# Antibody mutations against a Leptospira STAS domain protein

Target, the STAS domain protein from Leptospira: MSLEIKVSELGQKNSRPIFHLELSGEASIYFVLDWKSKIQSLLDKNPIRIEIDTSSLEKVDSSFVQSLILLKKDSLDRSWDLAILNHPKCLLEFYDLYGLIGFFQDRIRISKKDSSEFKFSYGLEKV

Starting Fv (H: heavy chain, L: light chain, each numbered sequentially): VH: QVQLVQSGAEVKKPGASVKVSCKASGYIFANHDLHWVRQAPGQGLEWMGYIFAKDGEIKYNEKFRGKATMTSDTSASTAYMELSSLRSDDTAVYYCARSLGELYTLYYWGQGTTVTVSS VL: DIVMTQSPSTLSASVGDRVTITCKASQDIGELLAWYQQKPGKAPKLLISDADVLLSGVPSRFSGSGSGTEFTLTISSLQPDDFATYFCQQAEQVPVTFGQGTKLEIK

Folding the sequences together gives this model.
């Protein structure tokens, strides 16, 4: 299983693009260089926002999570918006382990049957 | 590319029911909210609710609770909306639409299904 | 529920005119406002997301602005293809709500 990355340009504000990424498959150390290369090519276009839909990821590891942490730090340092969307259970396990909910501040959406598997506060329902 | 293709027009008598379908392609159906929006003749848009097939969450606009029933078949990448106890004021075009990300902006729309209720 | 109020309800204009449509929310929705164009017999088409983000493939004569409770859609120079009905939508919370629509007609 490999990492698949589908990129869409949703629009622009002041000639700065907004990208939406759909990730599927395995986001792990075996594929992290491909991921980093793809994300850097998008960053070179000076986007105002990058949305990363993680709903179809079947496997992640600490190398991918670290890359997201660095990307969030870059977004704060250089004043652009990062949004991590539709977190799968495998990613939420790392969020729970490392206490990352407050750091990313993205909305977390999780079924009631899965909620007992995690120690962190669950995100608010979509309003 | 994302496509939402809806079932064809329906003509029904008052008291009947109708089930409208919305077949999705170009994305993983279970991983995104699928919304229903109605538009009565010459009128504006009314949000009816959404279904999220991955976890089975359904949100209804309270106006349509009991009137509309939303279901899905993930293996067929198809959403359904059933309208029960039809009345003439249920005559409208019914759209399915997909939001993107965690926002409720409706990026992709089906072509609409006209439901006409007349005696 | 967040009530969205558009003005005007109907607008008559000529090709080449600058047109502005206003949308007011009953409470602060930040920038979570979308604009749609709808032609007779067709599904709505998304033009603007997040108050001021122009969707890919939408002509640059369309622009959006606003935050909080007041928002505008502007068409800088009307073209024949722009005569349609326009809806705003708050995207902040459920139930999702739309403005009542603005019909833009040829004068």

All structures and binding effects here are model predictions, not experimental findings.

## Candidate 1: L:V53A

Q: L:V53 in CDR-L2 rests against target I18. Is L:V53A a predicted improvement over the starting template?

A: No, it's on par, and the template stands. Alanine only grazes target Q12, K13 and I18, while L:E31 gains a salt bridge to K13. The valine's packing seems dispensable.

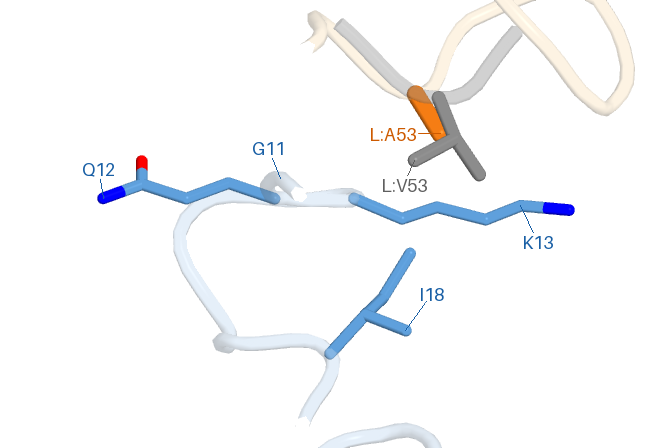
L:V53A near target Q12, K13 and I18, with the old side chain gray, the new one orange and target residues blue. These views use one predicted model apiece and draw its polar contacts as dashes; some don't hold up in repeat predictions, and the text doesn't count them.

## Candidate 2: H:L103Y

Q: H:L103 in CDR-H3 has no lasting target contact. Does H:L103Y make a better predicted binder?

A: Yes, a far better one, which becomes the template. Tyrosine lies against target L85 and R107, and H:E102 and L:E92 gain hydrogen bonds nearby, although H:E57 loses its salt bridge to target R109. The larger ring probably reaches a surface that leucine cannot.

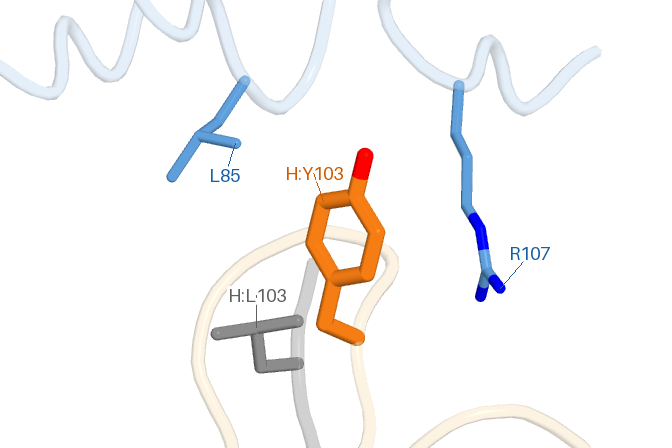
H:L103Y with target L85 and R107.

## Candidate 3: H:I28N

Q: H:I28 in CDR-H1 just brushes target S56. Would dropping H:I28N from the panel mean missing a better binder?

A: Yes, it is predicted to bind better and becomes the template. Asparagine hydrogen-bonds to S56, likely suiting this polar spot better than a hydrocarbon does. CDR-H3 also gains packing against target H20 and L85.

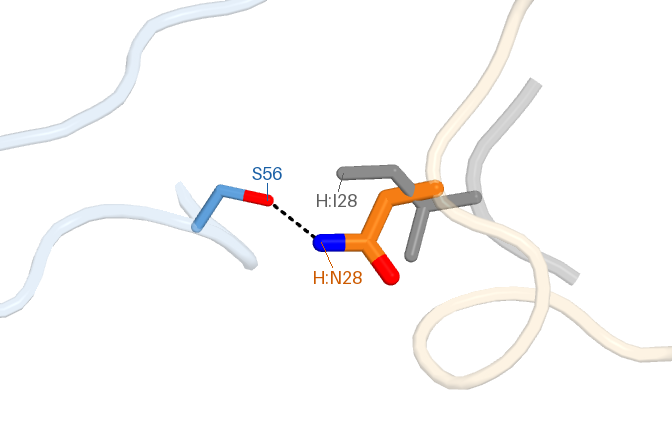
H:I28N beside target S56.

## Candidate 4: H:Y103Q

Q: H:Y103 in CDR-H3 leans on target R107. Is H:Y103Q an improvement over the template?

A: No, it's a large predicted step backward, so tyrosine stays. Glutamine holds no steady contact, and the salt bridge from L:D50 to target R49 disappears. With leucine and glutamine both far behind, the broad aromatic face appears to matter.

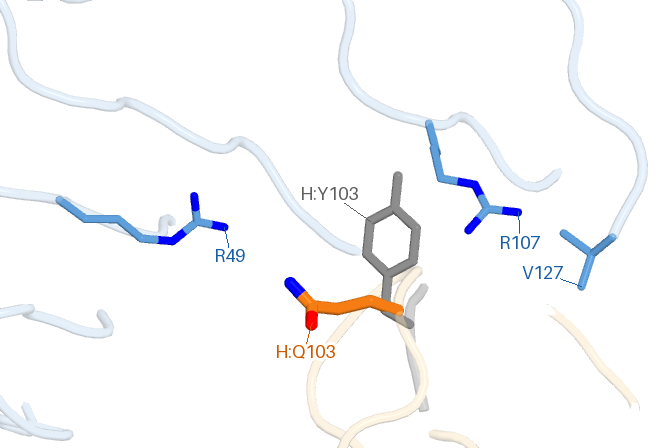
H:Y103Q with target R49, R107 and V127.

## Candidate 5: L:D50S

Q: L:D50 in CDR-L2 forms a salt bridge with target R49. Does L:D50S make a better predicted binder?

A: No, a worse one, so aspartate remains. Serine does not engage the target. H:E102 pairs with R49 instead, but loses its hydrogen bond to target N86 and approaches the like-charged target D106, apparently a poor exchange.

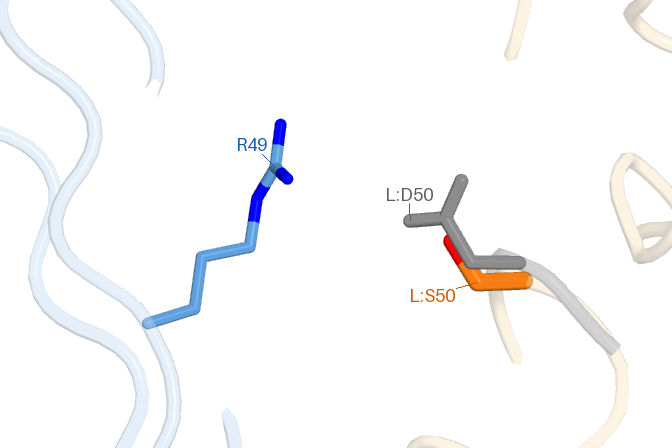
L:D50S beside target R49.

## Candidate 6: H:A53Q

Q: H:A53 in CDR-H2 makes no consistent target contact. Would skipping H:A53Q mean missing a better binder?

A: Yes, predicted binding improves, and this becomes the template. Glutamine makes no consistent contact either, so any effect seems indirect. Elsewhere, H:H32 settles against target D53 and H:E57 against target S111, though H:D55 nears the negative target D114.

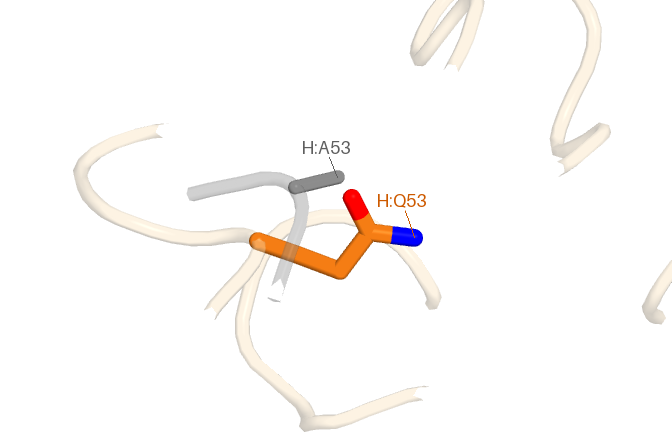
H:A53Q, with no target residue close enough to draw.

## Candidate 7: L:E92L

Q: L:E92 in CDR-L3 holds target R107 through a salt bridge and a backbone hydrogen bond. Does L:E92L improve on the template?

A: No, it's modelled as on par and is not adopted. Leucine keeps the backbone bond but gives up the salt bridge, suggesting that this charge pair adds little.

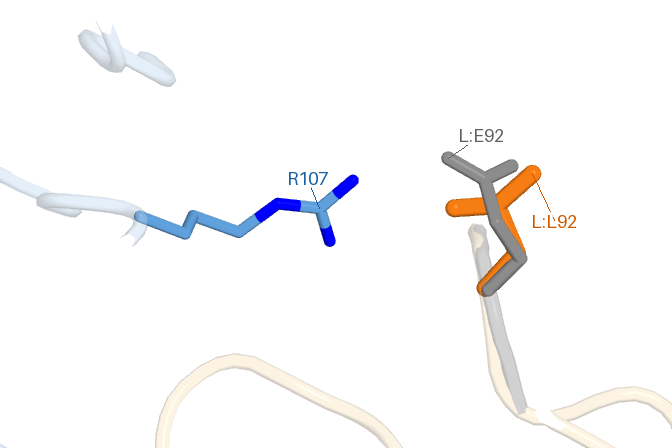
L:E92L next to target R107.

## Candidate 8: H:Y108L

Q: H:Y108 in CDR-H3 only skims target L10. Does H:Y108L make a better predicted binder?

A: No, a far worse one, and tyrosine stays. Leucine has no stable contact, and packing is lost between H:H32 and target D53 and between H:E102 and target R109. The tyrosine's slight contact hardly explains such a drop; it may support the loop's shape.

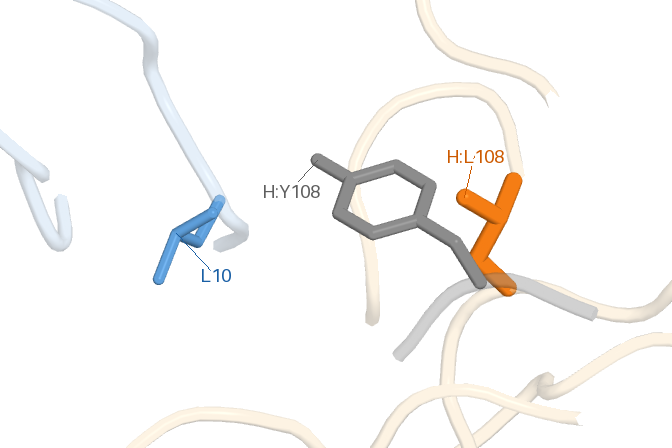
H:Y108L near target L10.

## Candidate 9: H:E57L

Q: H:E57 in CDR-H2 sits against target S111 and V127. Would leaving out H:E57L mean missing a better binder?

A: No, it is expected to bind about the same, so the template is unchanged. Leucine touches the same residues, which suggests that the charge is unnecessary here.

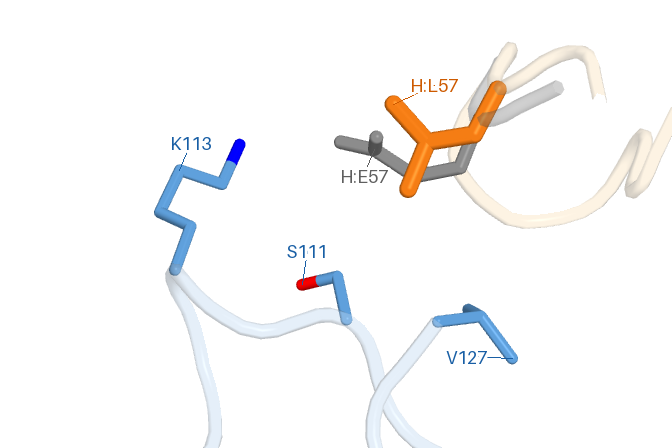
H:E57L with target S111, K113 and V127.

## Candidate 10: H:Y104N

Q: H:Y104 in CDR-H3 hydrogen-bonds to target E125. Is H:Y104N an improvement over the template?

A: No, it's a predicted step backward and is set aside. Asparagine bonds to target K126 instead, and H:D33 also pairs with that lysine, but H:H32 loses its hold on target D53. The shorter side chain probably cannot reach E125.

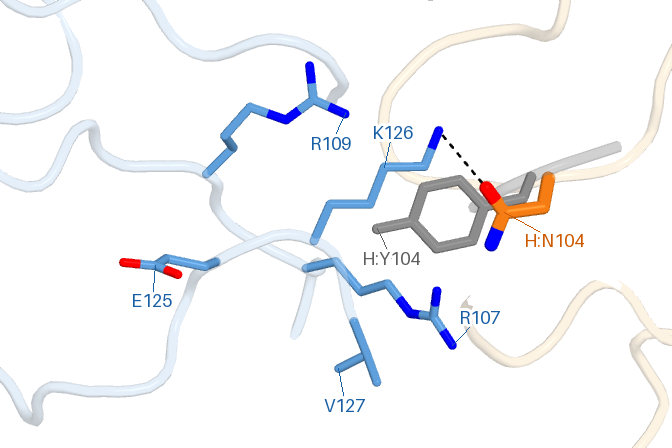
H:Y104N with target E125, K126 and V127.

## Candidate 11: H:G101M

Q: H:G101 in CDR-H3 hydrogen-bonds through its backbone to target R109. Does H:G101M make a better predicted binder?

A: No, a much worse one, so glycine remains. Methionine presses against target N86, the antibody shifts on the target, and CDR-H1 loses contacts with target S56 and D53. The original fit probably leaves no room for a bulky side chain, or needs glycine's flexibility.

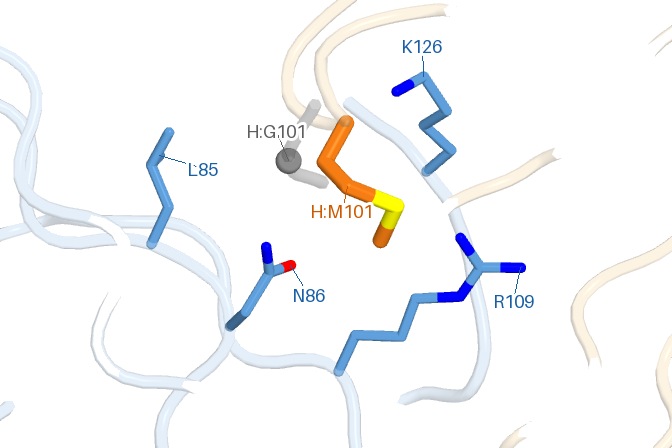
H:G101M among target L85, N86, R109 and K126.

## Candidate 12: H:N31H

Q: H:N31 in CDR-H1 touches target S55 and hydrogen-bonds to target S56. Would dropping H:N31H mean missing a better binder?

A: No, computed binding is about the same, and asparagine stays. Histidine packs against both serines and hydrogen-bonds to each, but packing lost at target D53 and V127 may offset that.

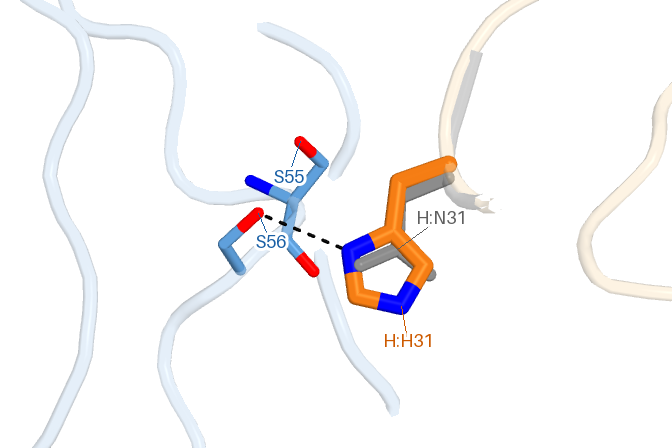
H:N31H beside target S55 and S56.

## Candidate 13: H:N31S

Q: H:N31S shortens the same asparagine that contacts target S55 and S56. Is it an improvement over the template?

A: No, it's predicted to be on par and is not carried forward. Serine keeps the S55 contact without the S56 hydrogen bond, so that bond appears optional at this position.

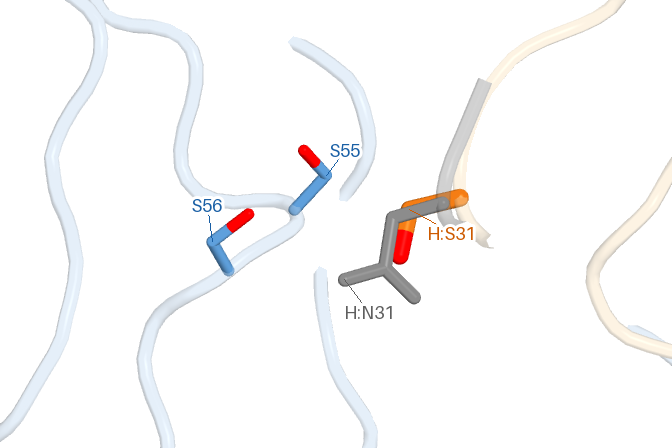
H:N31S beside target S55 and S56.

## Candidate 14: H:Y50W

Q: H:Y50 in CDR-H2 hydrogen-bonds to target R109 and rests on target V127. Does H:Y50W make a better predicted binder?

A: No, it's much the same, and the template stands. Tryptophan retains only the V127 contact. New packing from H:F52 to R109 and a hydrogen bond from H:D55 to the backbone of target S111 may compensate.

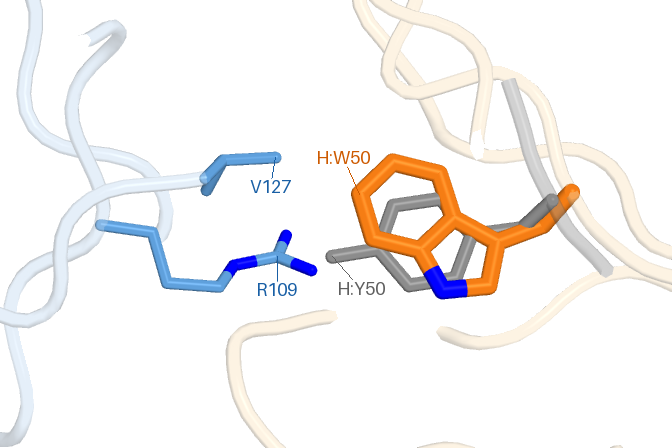
H:Y50W with target R109 and V127.

## Candidate 15: H:L100H

Q: H:L100 in CDR-H3 nestles against target L10 and H20, and its backbone hydrogen-bonds to target N86. Would omitting H:L100H mean missing a better binder?

A: No, drop it; predicted binding declines sharply. Histidine still meets L10 and H20, but the N86 bond is gone and H:H32 lets go of target D53. A flat, polar ring probably fits this partly hydrophobic patch less well than leucine.

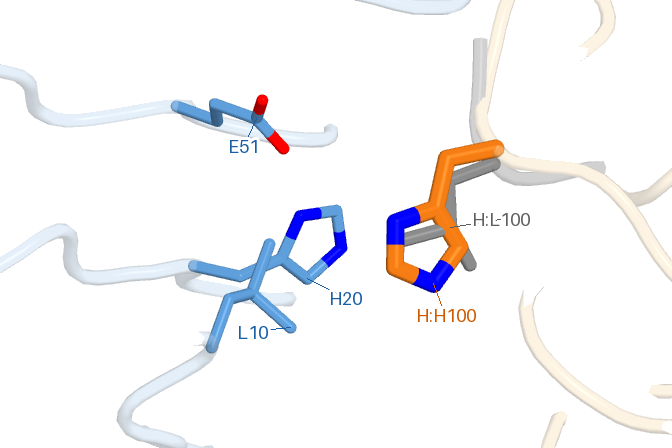
H:L100H with target L10, H20 and E51.

## The final design: H:I28N + H:A53Q + H:L103Y

The best design overall is candidate 6, which carries these three mutations and is predicted to bind far better than the start.

Final sequence: VH: QVQLVQSGAEVKKPGASVKVSCKASGYNFANHDLHWVRQAPGQGLEWMGYIFQKDGEIKYNEKFRGKATMTSDTSASTAYMELSSLRSDDTAVYYCARSLGEYYTLYYWGQGTTVTVSS VL: DIVMTQSPSTLSASVGDRVTITCKASQDIGELLAWYQQKPGKAPKLLISDADVLLSGVPSRFSGSGSGTEFTLTISSLQPDDFATYFCQQAEQVPVTFGQGTKLEIK

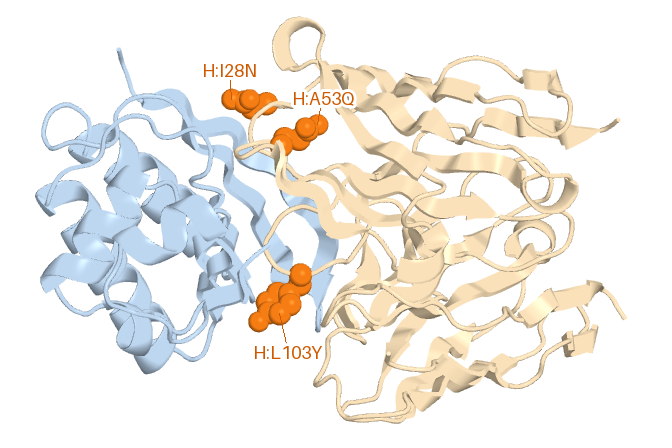
The whole final complex, with the target pale blue, the binder pale orange and side chains that differ from the start as orange spheres.

## What this target wants from a binder

The predictions put most weight on CDR-H3. They favor an aliphatic leucine at H:100 against target L10 and H20, glycine at H:101 by target R109, and an aromatic tyrosine at H:103 on target R107. They also favor tyrosine at H:104, where it reaches target E125, and at H:108, despite little direct contact.

Around that core, they favor a polar asparagine at H:28 for target S56, an acidic aspartate at L:50 for target R49, and glutamine at H:53, whose benefit is probably indirect. H:31, H:50, H:57, L:53 and L:92 tolerate the replacements tried, without predicted gain.

The models argue against adding bulk at H:101, putting a polar ring at H:100, trading these CDR-H3 tyrosines for smaller side chains, and removing the charge at L:50.